Engineer: What are we starting from?

Analyst: Two chains, each numbered sequentially from its first residue, which matters because antibody schemes number differently. The target is a DUF424 family protein from Methanosarcinaceae archaeon Am2, possibly only one domain of it.
Target: MYVKTYKSEKNFMVAVCDRDLIGQKLKNEKCEIHVSASFYQGNEADAETVTRLLMSATTANLIGKKSVSCAIDCELIDPDSVIYFGDIPHALYFTI
The binder is a nanobody, a single-domain antibody fragment.
Starting nanobody: EVQLVESGGGLVQAGGSLRLSCVASGITIENSNMAWYRQPPGNERDWVATITRRRTFYADSVKGRFTVSRDNAKNTLYLQMNSLEPEDTATYYCWDRKNNIWGQGTLVTVSS

Engineer: Where do they meet?

Analyst: Structures and binding effects alike are inferred by computation here, not observed. In the model, the target offers a mostly nonpolar patch with Met55, Cys74, Leu76 and Tyr93, edged by acidic Asp73 and Glu75 and by a loop with Thr95 and Ile96. The binder's second loop lies over part of it: Thr50 and Phe57 touch Met55, Phe57 also reaches Cys74, Thr52 and the backbones of Arg53 and Arg54 hydrogen-bond to Glu75, and Arg55 reaches the backbone of Asp73. Framework Trp47 adds contact with Met55. From the third loop, Arg97 makes side-chain hydrogen bonds to the backbone of Leu54, Met55 and Ala57 and lies against Leu76 and Tyr93, while Asn100 meets Thr95.

Engineer: Take p.Arg54Lys/p.Arg97Met first. Rate it as positive, negative or null for affinity.

Analyst: Negative, most likely; it is predicted to bind worse than the start, which remains the running best. Arg54 gives a backbone hydrogen bond to target Glu75 and rests on it; Arg97 holds the Leu54–Ala57 backbone. The model can't place either replacement reliably. Methionine's lack of charge and poor hydrogen bonding may hurt at 97, but the pair doesn't separate the two mutations.

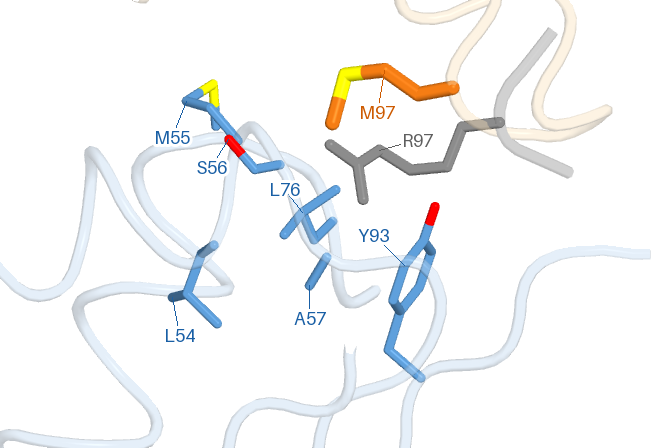
p.Arg97Met, with the old side chain gray, the new one orange and target residues including Leu54, Met55, Ala57, Leu76 and Tyr93 blue. Only one of the repeated predictions is pictured each time, with dashes for its possible hydrogen bonds; some don't hold up in repeat predictions, and the text doesn't count them.

Engineer: Back to the starting sequence, then, with p.Arg97Lys/p.Lys98Gly. Does this variant hold on to the target more tightly?

Analyst: Seemingly not; its predicted grip stays similar, so the start remains the running best. Lys97 keeps every contact listed for Arg97, plausibly because both side chains are long and positively charged. Residue 98 has only marginal contact with target Thr95 and Ile96 before and after, so trimming it to glycine costs little in the model. Binder Trp95 also gains contact with target Thr58.

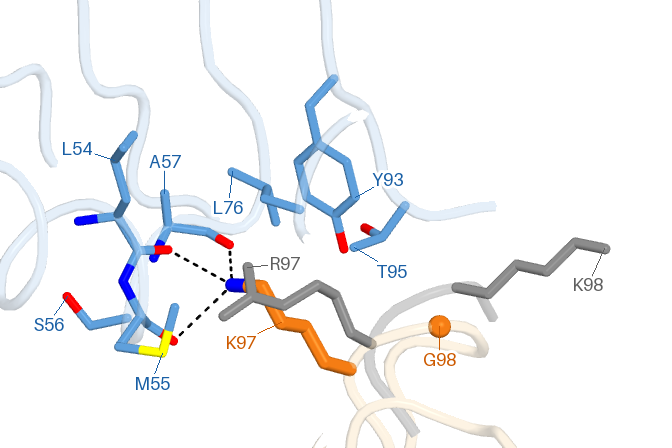
p.Arg97Lys/p.Lys98Gly beside target residues Leu54, Met55, Ala57, Leu76, Tyr93 and Thr95.

Engineer: What is the net effect on binding when the running best is altered to give p.Thr52Ile/p.Arg55Lys?

Analyst: A net loss in binding, by prediction, and the start stays in place. Thr52 hydrogen-bonds to target Glu75 and sits against it, while the Arg55 side chain bonds to the backbone of Asp73. Neither new residue has a dependable modelled position. Isoleucine can't replace threonine's side-chain hydrogen bond, which may matter beside a charged glutamate; the share owed to Lys55 is unknown.

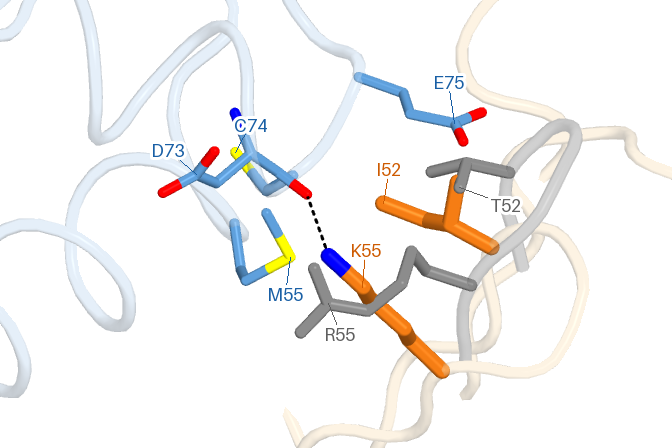
p.Thr52Ile/p.Arg55Lys beside target residues Met55, Asp73, Cys74 and Glu75.

Engineer: Now p.Thr52Leu/p.Arg97Tyr. Is binding better after it, or not?

Analyst: Not. It's much worse in the predictions, and the start is kept. This pair touches two anchors at once: Thr52 on target Glu75, and Arg97 on the Leu54, Met55 and Ala57 backbone. The new contacts are too uncertain to read. Both mutations remove something polar or charged, and tyrosine, though able to hydrogen-bond, lacks arginine's positive charge. That may explain the drop, without saying which mutation dominates.

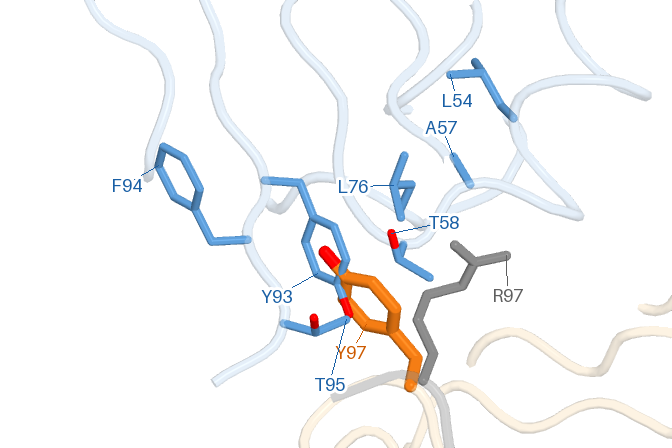
p.Arg97Tyr laid onto the earlier design's pose, near target residues Leu54, Ala57, Leu76, Tyr93 and Thr95.

Engineer: Rate p.Arg54Asp/p.Arg97Met as positive, negative or null for affinity.

Analyst: Negative, most likely, and by a large predicted margin; the start stands. Met97 also appears in the first design, there with Lys54. Here residue 54, whose backbone bonds to target Glu75, turns from positive to negative. Repulsion between Asp54 and Glu75 is a likely contributor, though no trustworthy pose shows it.

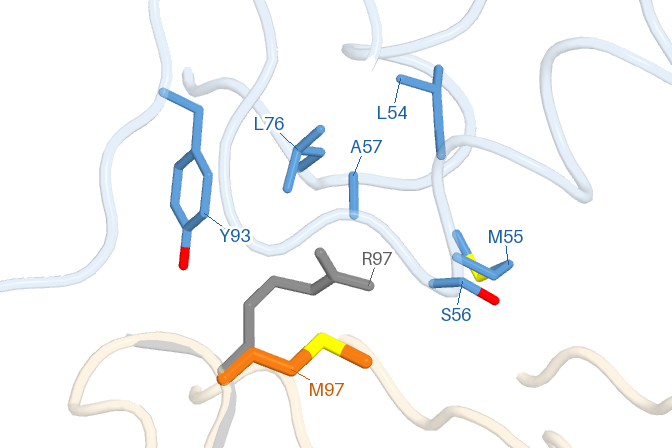
p.Arg97Met laid onto the earlier design's pose, near target residues Leu54, Met55, Ala57, Leu76 and Tyr93.

Engineer: Next, p.Asn33Trp/p.Asn99His on the same start. Does it hold on to the target more tightly?

Analyst: Seemingly yes; it is predicted to bind better and becomes the running best. Asn33, in the first loop, only grazes target Glu75, whereas Trp33 lies across Met55, Cys74, Glu75 and Leu76. A large aromatic side chain probably suits this largely nonpolar patch. Residue 99 stays at the margin of Ile96 either way. Elsewhere, binder Tyr37 gains a hydrogen bond to target Ser56, and Lys98 gains contact and a backbone-to-backbone hydrogen bond with Ile96. The contacts point to Trp33, but His99 isn't tested apart from it.

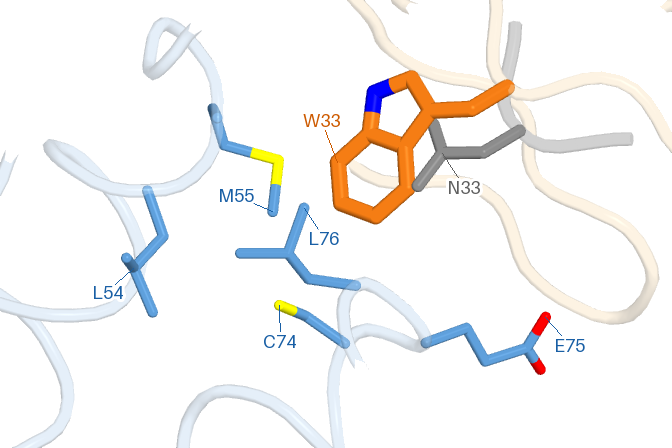
p.Asn33Trp beside target residues Leu54, Met55, Cys74, Glu75 and Leu76.

Engineer: With Trp33 and His99 in place, what is the net effect of p.Arg54Gly/p.Arg97Lys?

Analyst: A net gain in binding, by prediction, so both mutations are carried forward. Gly54 gives up Arg54's side-chain contact with target Glu75 but keeps the backbone hydrogen bond. Lys97 again reproduces Arg97's contacts, and Asn100 is once more seen against Thr95. Those changes don't clearly explain the improvement. At most, they suggest that the backbone at 54 matters more than a long side chain there.

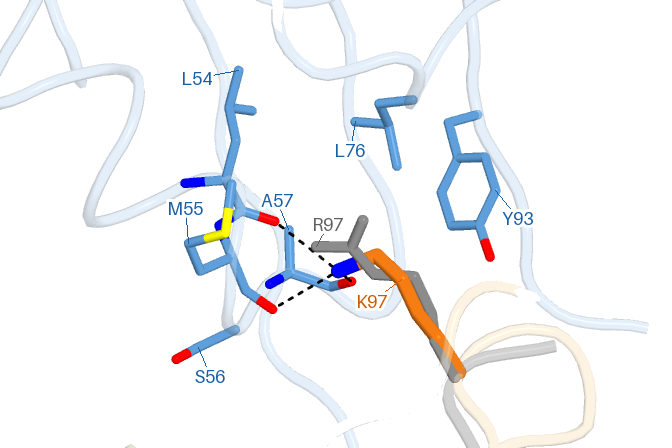
p.Arg97Lys beside target residues Leu54, Met55, Ala57, Leu76 and Tyr93.

Engineer: Is binding better after p.Trp95Met/p.Lys98Trp, or not?

Analyst: Not. It's far worse as predicted, and the running best is unchanged. Trp95 sits against target Ser56, and Lys98 meets Ile96 through both side chain and backbone. The replacements have no pose worth interpreting. Losing tryptophan's broad aromatic surface at 95, or adding that bulk at 98, could each be responsible; the pair can't tell them apart.

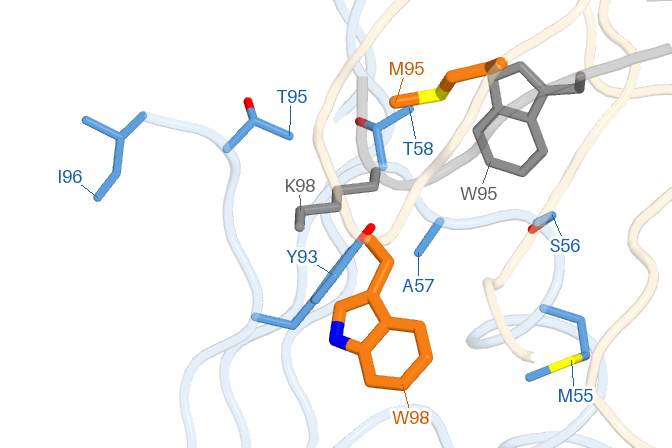
p.Trp95Met/p.Lys98Trp beside target residues Met55, Ser56, Thr58, Tyr93, Thr95 and Ile96.

Engineer: Rate p.Arg55Lys/p.Lys97Tyr as positive, negative or null for affinity.

Analyst: Negative, most likely, and strongly so in the predictions; the running best holds. Arg55 bonds to the backbone of target Asp73, and Lys97 to that of Leu54, Met55 and Ala57. The model is unsure where either new side chain goes. Lys55 preserves charge but Tyr97 doesn't, so the lost charge at 97 is a reasonable suspect, not a proven one.

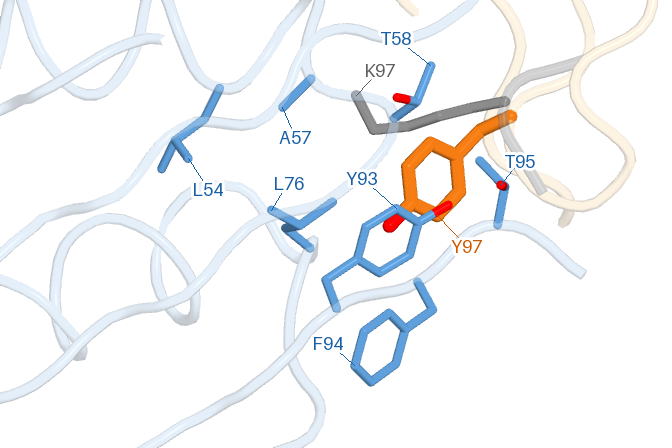
p.Lys97Tyr laid onto the earlier design's pose, near target residues Leu54, Ala57, Leu76, Tyr93 and Thr95.

Engineer: Then p.Arg55Leu/p.Lys98Gly. Does that variant hold on more tightly?

Analyst: Seemingly yes; it is predicted to bind better and replaces the running best. Leu55 trades Arg55's hydrogen bond to the Asp73 backbone for contact with target Cys74 and Glu75. Gly98 drops the lysine side chain from Ile96 yet retains the backbone hydrogen bond. A nonpolar residue at 55 may suit the neighborhood of Cys74, but the gain belongs to the pair.

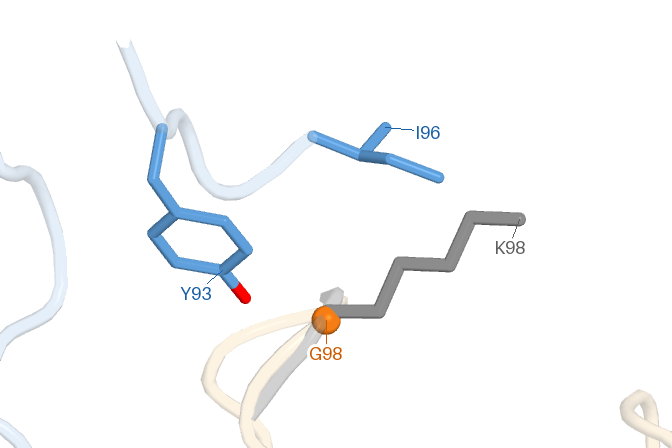
p.Lys98Gly beside target residues Tyr93 and Ile96.

Engineer: What is the net effect when that design takes p.Leu55Asp/p.Gly98Pro?

Analyst: A large net loss in predicted binding, so Leu55 and Gly98 stay. Leu55 had been resting on target Cys74 and Glu75, and Gly98 bonding to the Ile96 backbone. No reliable contacts are available for the new pair. Asp55 would bring negative charge close to Glu75, a plausible penalty, though Pro98 may contribute.

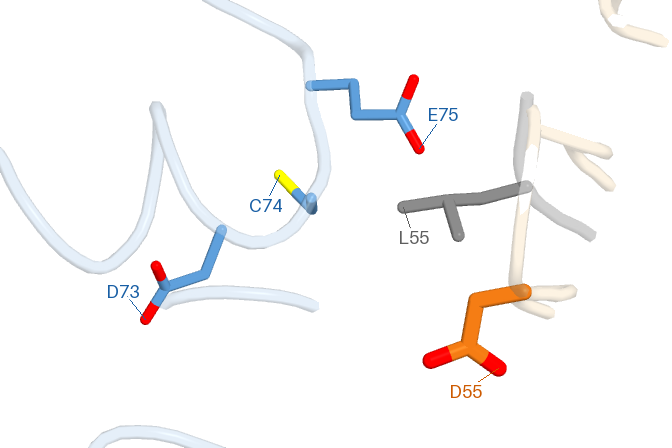
p.Leu55Asp beside target residues Asp73, Cys74 and Glu75.

Engineer: And p.Thr52His/p.Lys97Leu: is binding better, or not?

Analyst: Not. It's far worse by prediction, and the running best carries on. Thr52 again loses its place at target Glu75, this time to a larger ring, while Lys97 gives way to an uncharged residue that can't make its side-chain hydrogen bonds to the Leu54–Ala57 backbone. That second loss is the likelier explanation, although the new arrangement is unresolved and His52 may also do harm.

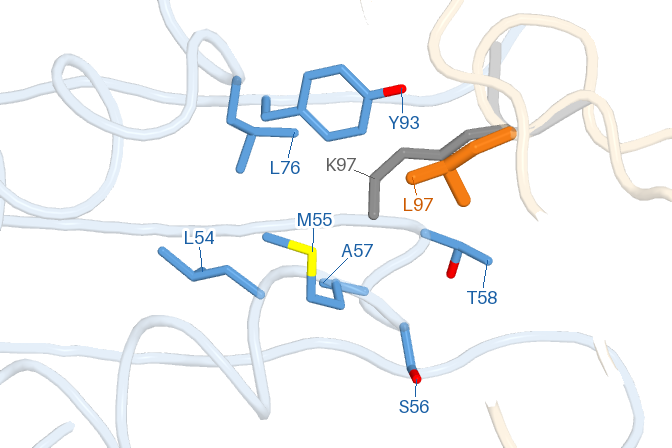
p.Lys97Leu laid onto the earlier design's pose, near target residues Leu54, Met55, Ala57, Leu76 and Tyr93.

Engineer: Rate p.Gly54Pro/p.Leu55Ile as positive, negative or null for affinity.

Analyst: Negative, most likely, with a large predicted drop; the running best survives. Gly54 holds target Glu75 through its backbone, next to Leu55 on Cys74 and Glu75. Isoleucine is nearly as nonpolar as leucine, so stiff proline in place of flexible glycine is the more obvious suspect. Without a dependable pose or separate tests, that remains a guess.

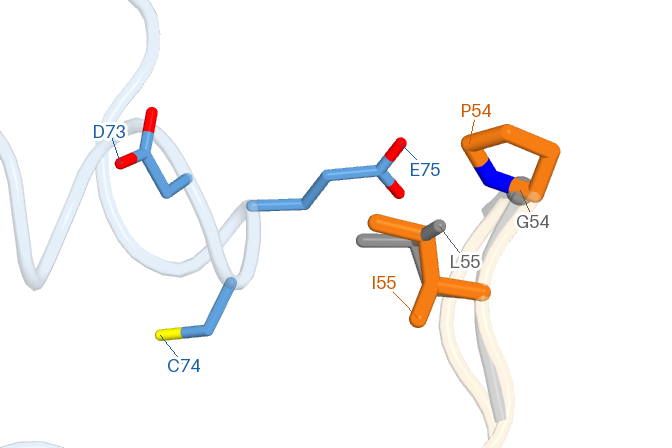
p.Gly54Pro/p.Leu55Ile laid onto the earlier design's pose, near target residues Asp73, Cys74 and Glu75.

Engineer: Does the p.Phe57Leu/p.Gly98Pro variant hold on to the target more tightly?

Analyst: Seemingly not; its predicted grip loosens, and the running best is retained. Here the contacts can be read. Phe57 touches target Met55 and Cys74; Leu57 keeps only Met55. Trp33 loses its packing against Cys74, Glu75 and Leu76, gaining a side-chain hydrogen bond to the Cys74 backbone. Pro98 still shows the backbone bond to Ile96. Leucine's smaller, non-aromatic side chain may fill the patch less well, but Pro98 isn't cleared.

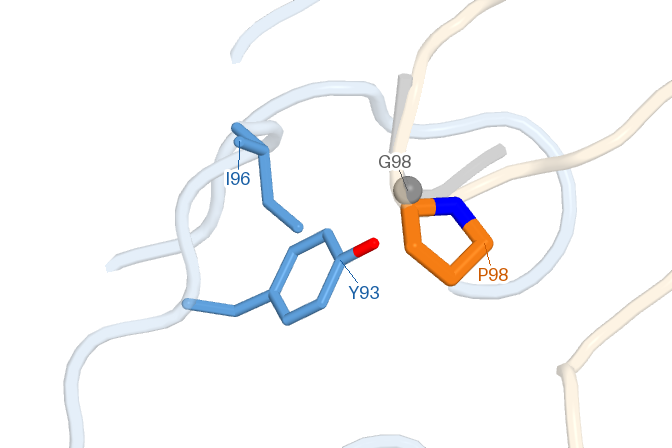
p.Gly98Pro beside target residues Tyr93 and Ile96.

Engineer: What is the net effect of p.Gly54Glu/p.Leu55Asp on the running best?

Analyst: A net loss in binding, predicted to be large, so neither mutation is kept. Gly54 and Leu55 both adjoin target Glu75, one by a backbone hydrogen bond, the other by side-chain contact. Two adjacent acids there probably face like-charge repulsion, but the modelled contacts are too unsure to confirm it.

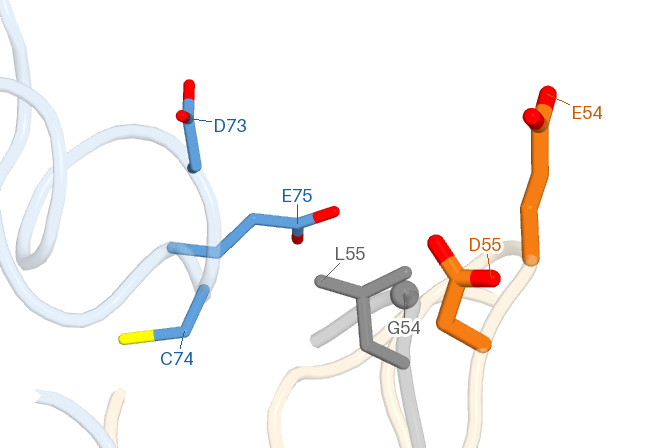
p.Gly54Glu/p.Leu55Asp beside target residues Asp73, Cys74 and Glu75.

Engineer: Is binding better after p.Leu55His/p.Phe57His, or not?

Analyst: Not. It's far worse in the predictions, and the running best is untouched. Leu55 covers target Cys74 and Glu75; Phe57 covers Met55 and Cys74. Histidine is more polar than either, so the swap probably weakens nonpolar contact, though the model doesn't settle where the two rings lie.

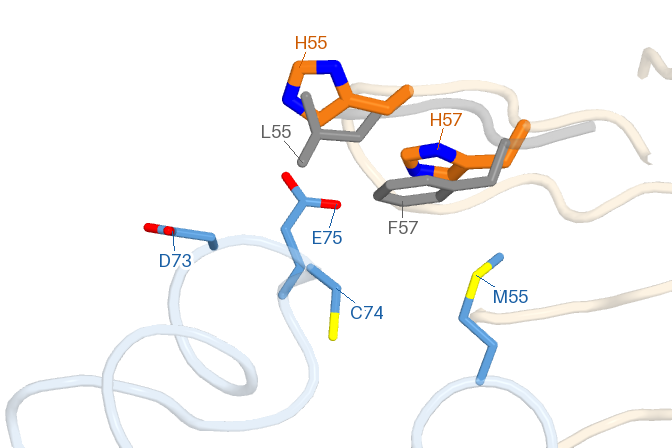
p.Leu55His/p.Phe57His beside target residues Met55, Asp73, Cys74 and Glu75.

Engineer: Which design ends up best?

Analyst: The one completed by p.Arg55Leu/p.Lys98Gly. Relative to the start it carries p.Asn33Trp/p.Arg54Gly/p.Arg55Leu/p.Arg97Lys/p.Lys98Gly/p.Asn99His. It is predicted to bind far better than the start, with moderate confidence in its modelled interface.
Final nanobody: EVQLVESGGGLVQAGGSLRLSCVASGITIENSWMAWYRQPPGNERDWVATITRGLTFYADSVKGRFTVSRDNAKNTLYLQMNSLEPEDTATYYCWDKGHNIWGQGTLVTVSS

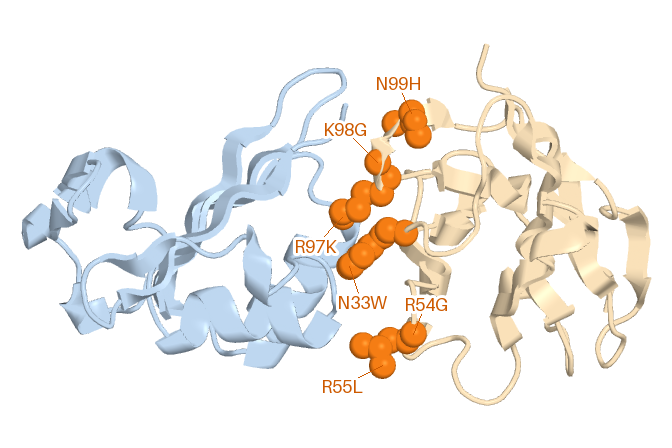
The whole final complex, with the target pale blue, the binder pale orange and the side chains that differ from the start shown as orange spheres.

Engineer: What does this target want from a binder?

Analyst: The predictions favor broad nonpolar cover over target Met55 and Cys74: tryptophan at binder 33, leucine at 55 and phenylalanine at 57. Beside Glu75, they favor threonine at 52, since isoleucine, leucine and histidine all appear in losing pairs, and glycine at 54, where the backbone bond persists without a side chain. Acids at 54 or 55 are best avoided, as every pair containing one falls far behind.

At 97, a long, positively charged side chain looks most important: arginine and lysine keep the same contacts with the Leu54–Ala57 stretch, while every pair with methionine, tyrosine or leucine loses. At 98, glycine is tolerated and keeps the backbone bond to Ile96; tryptophan and proline appear only in losing pairs. Keeping Trp95 against Ser56 also seems prudent, on the evidence of one pair.

These mutations were tested in pairs, so each lesson about a single position is provisional. Testing them singly would show which ones matter.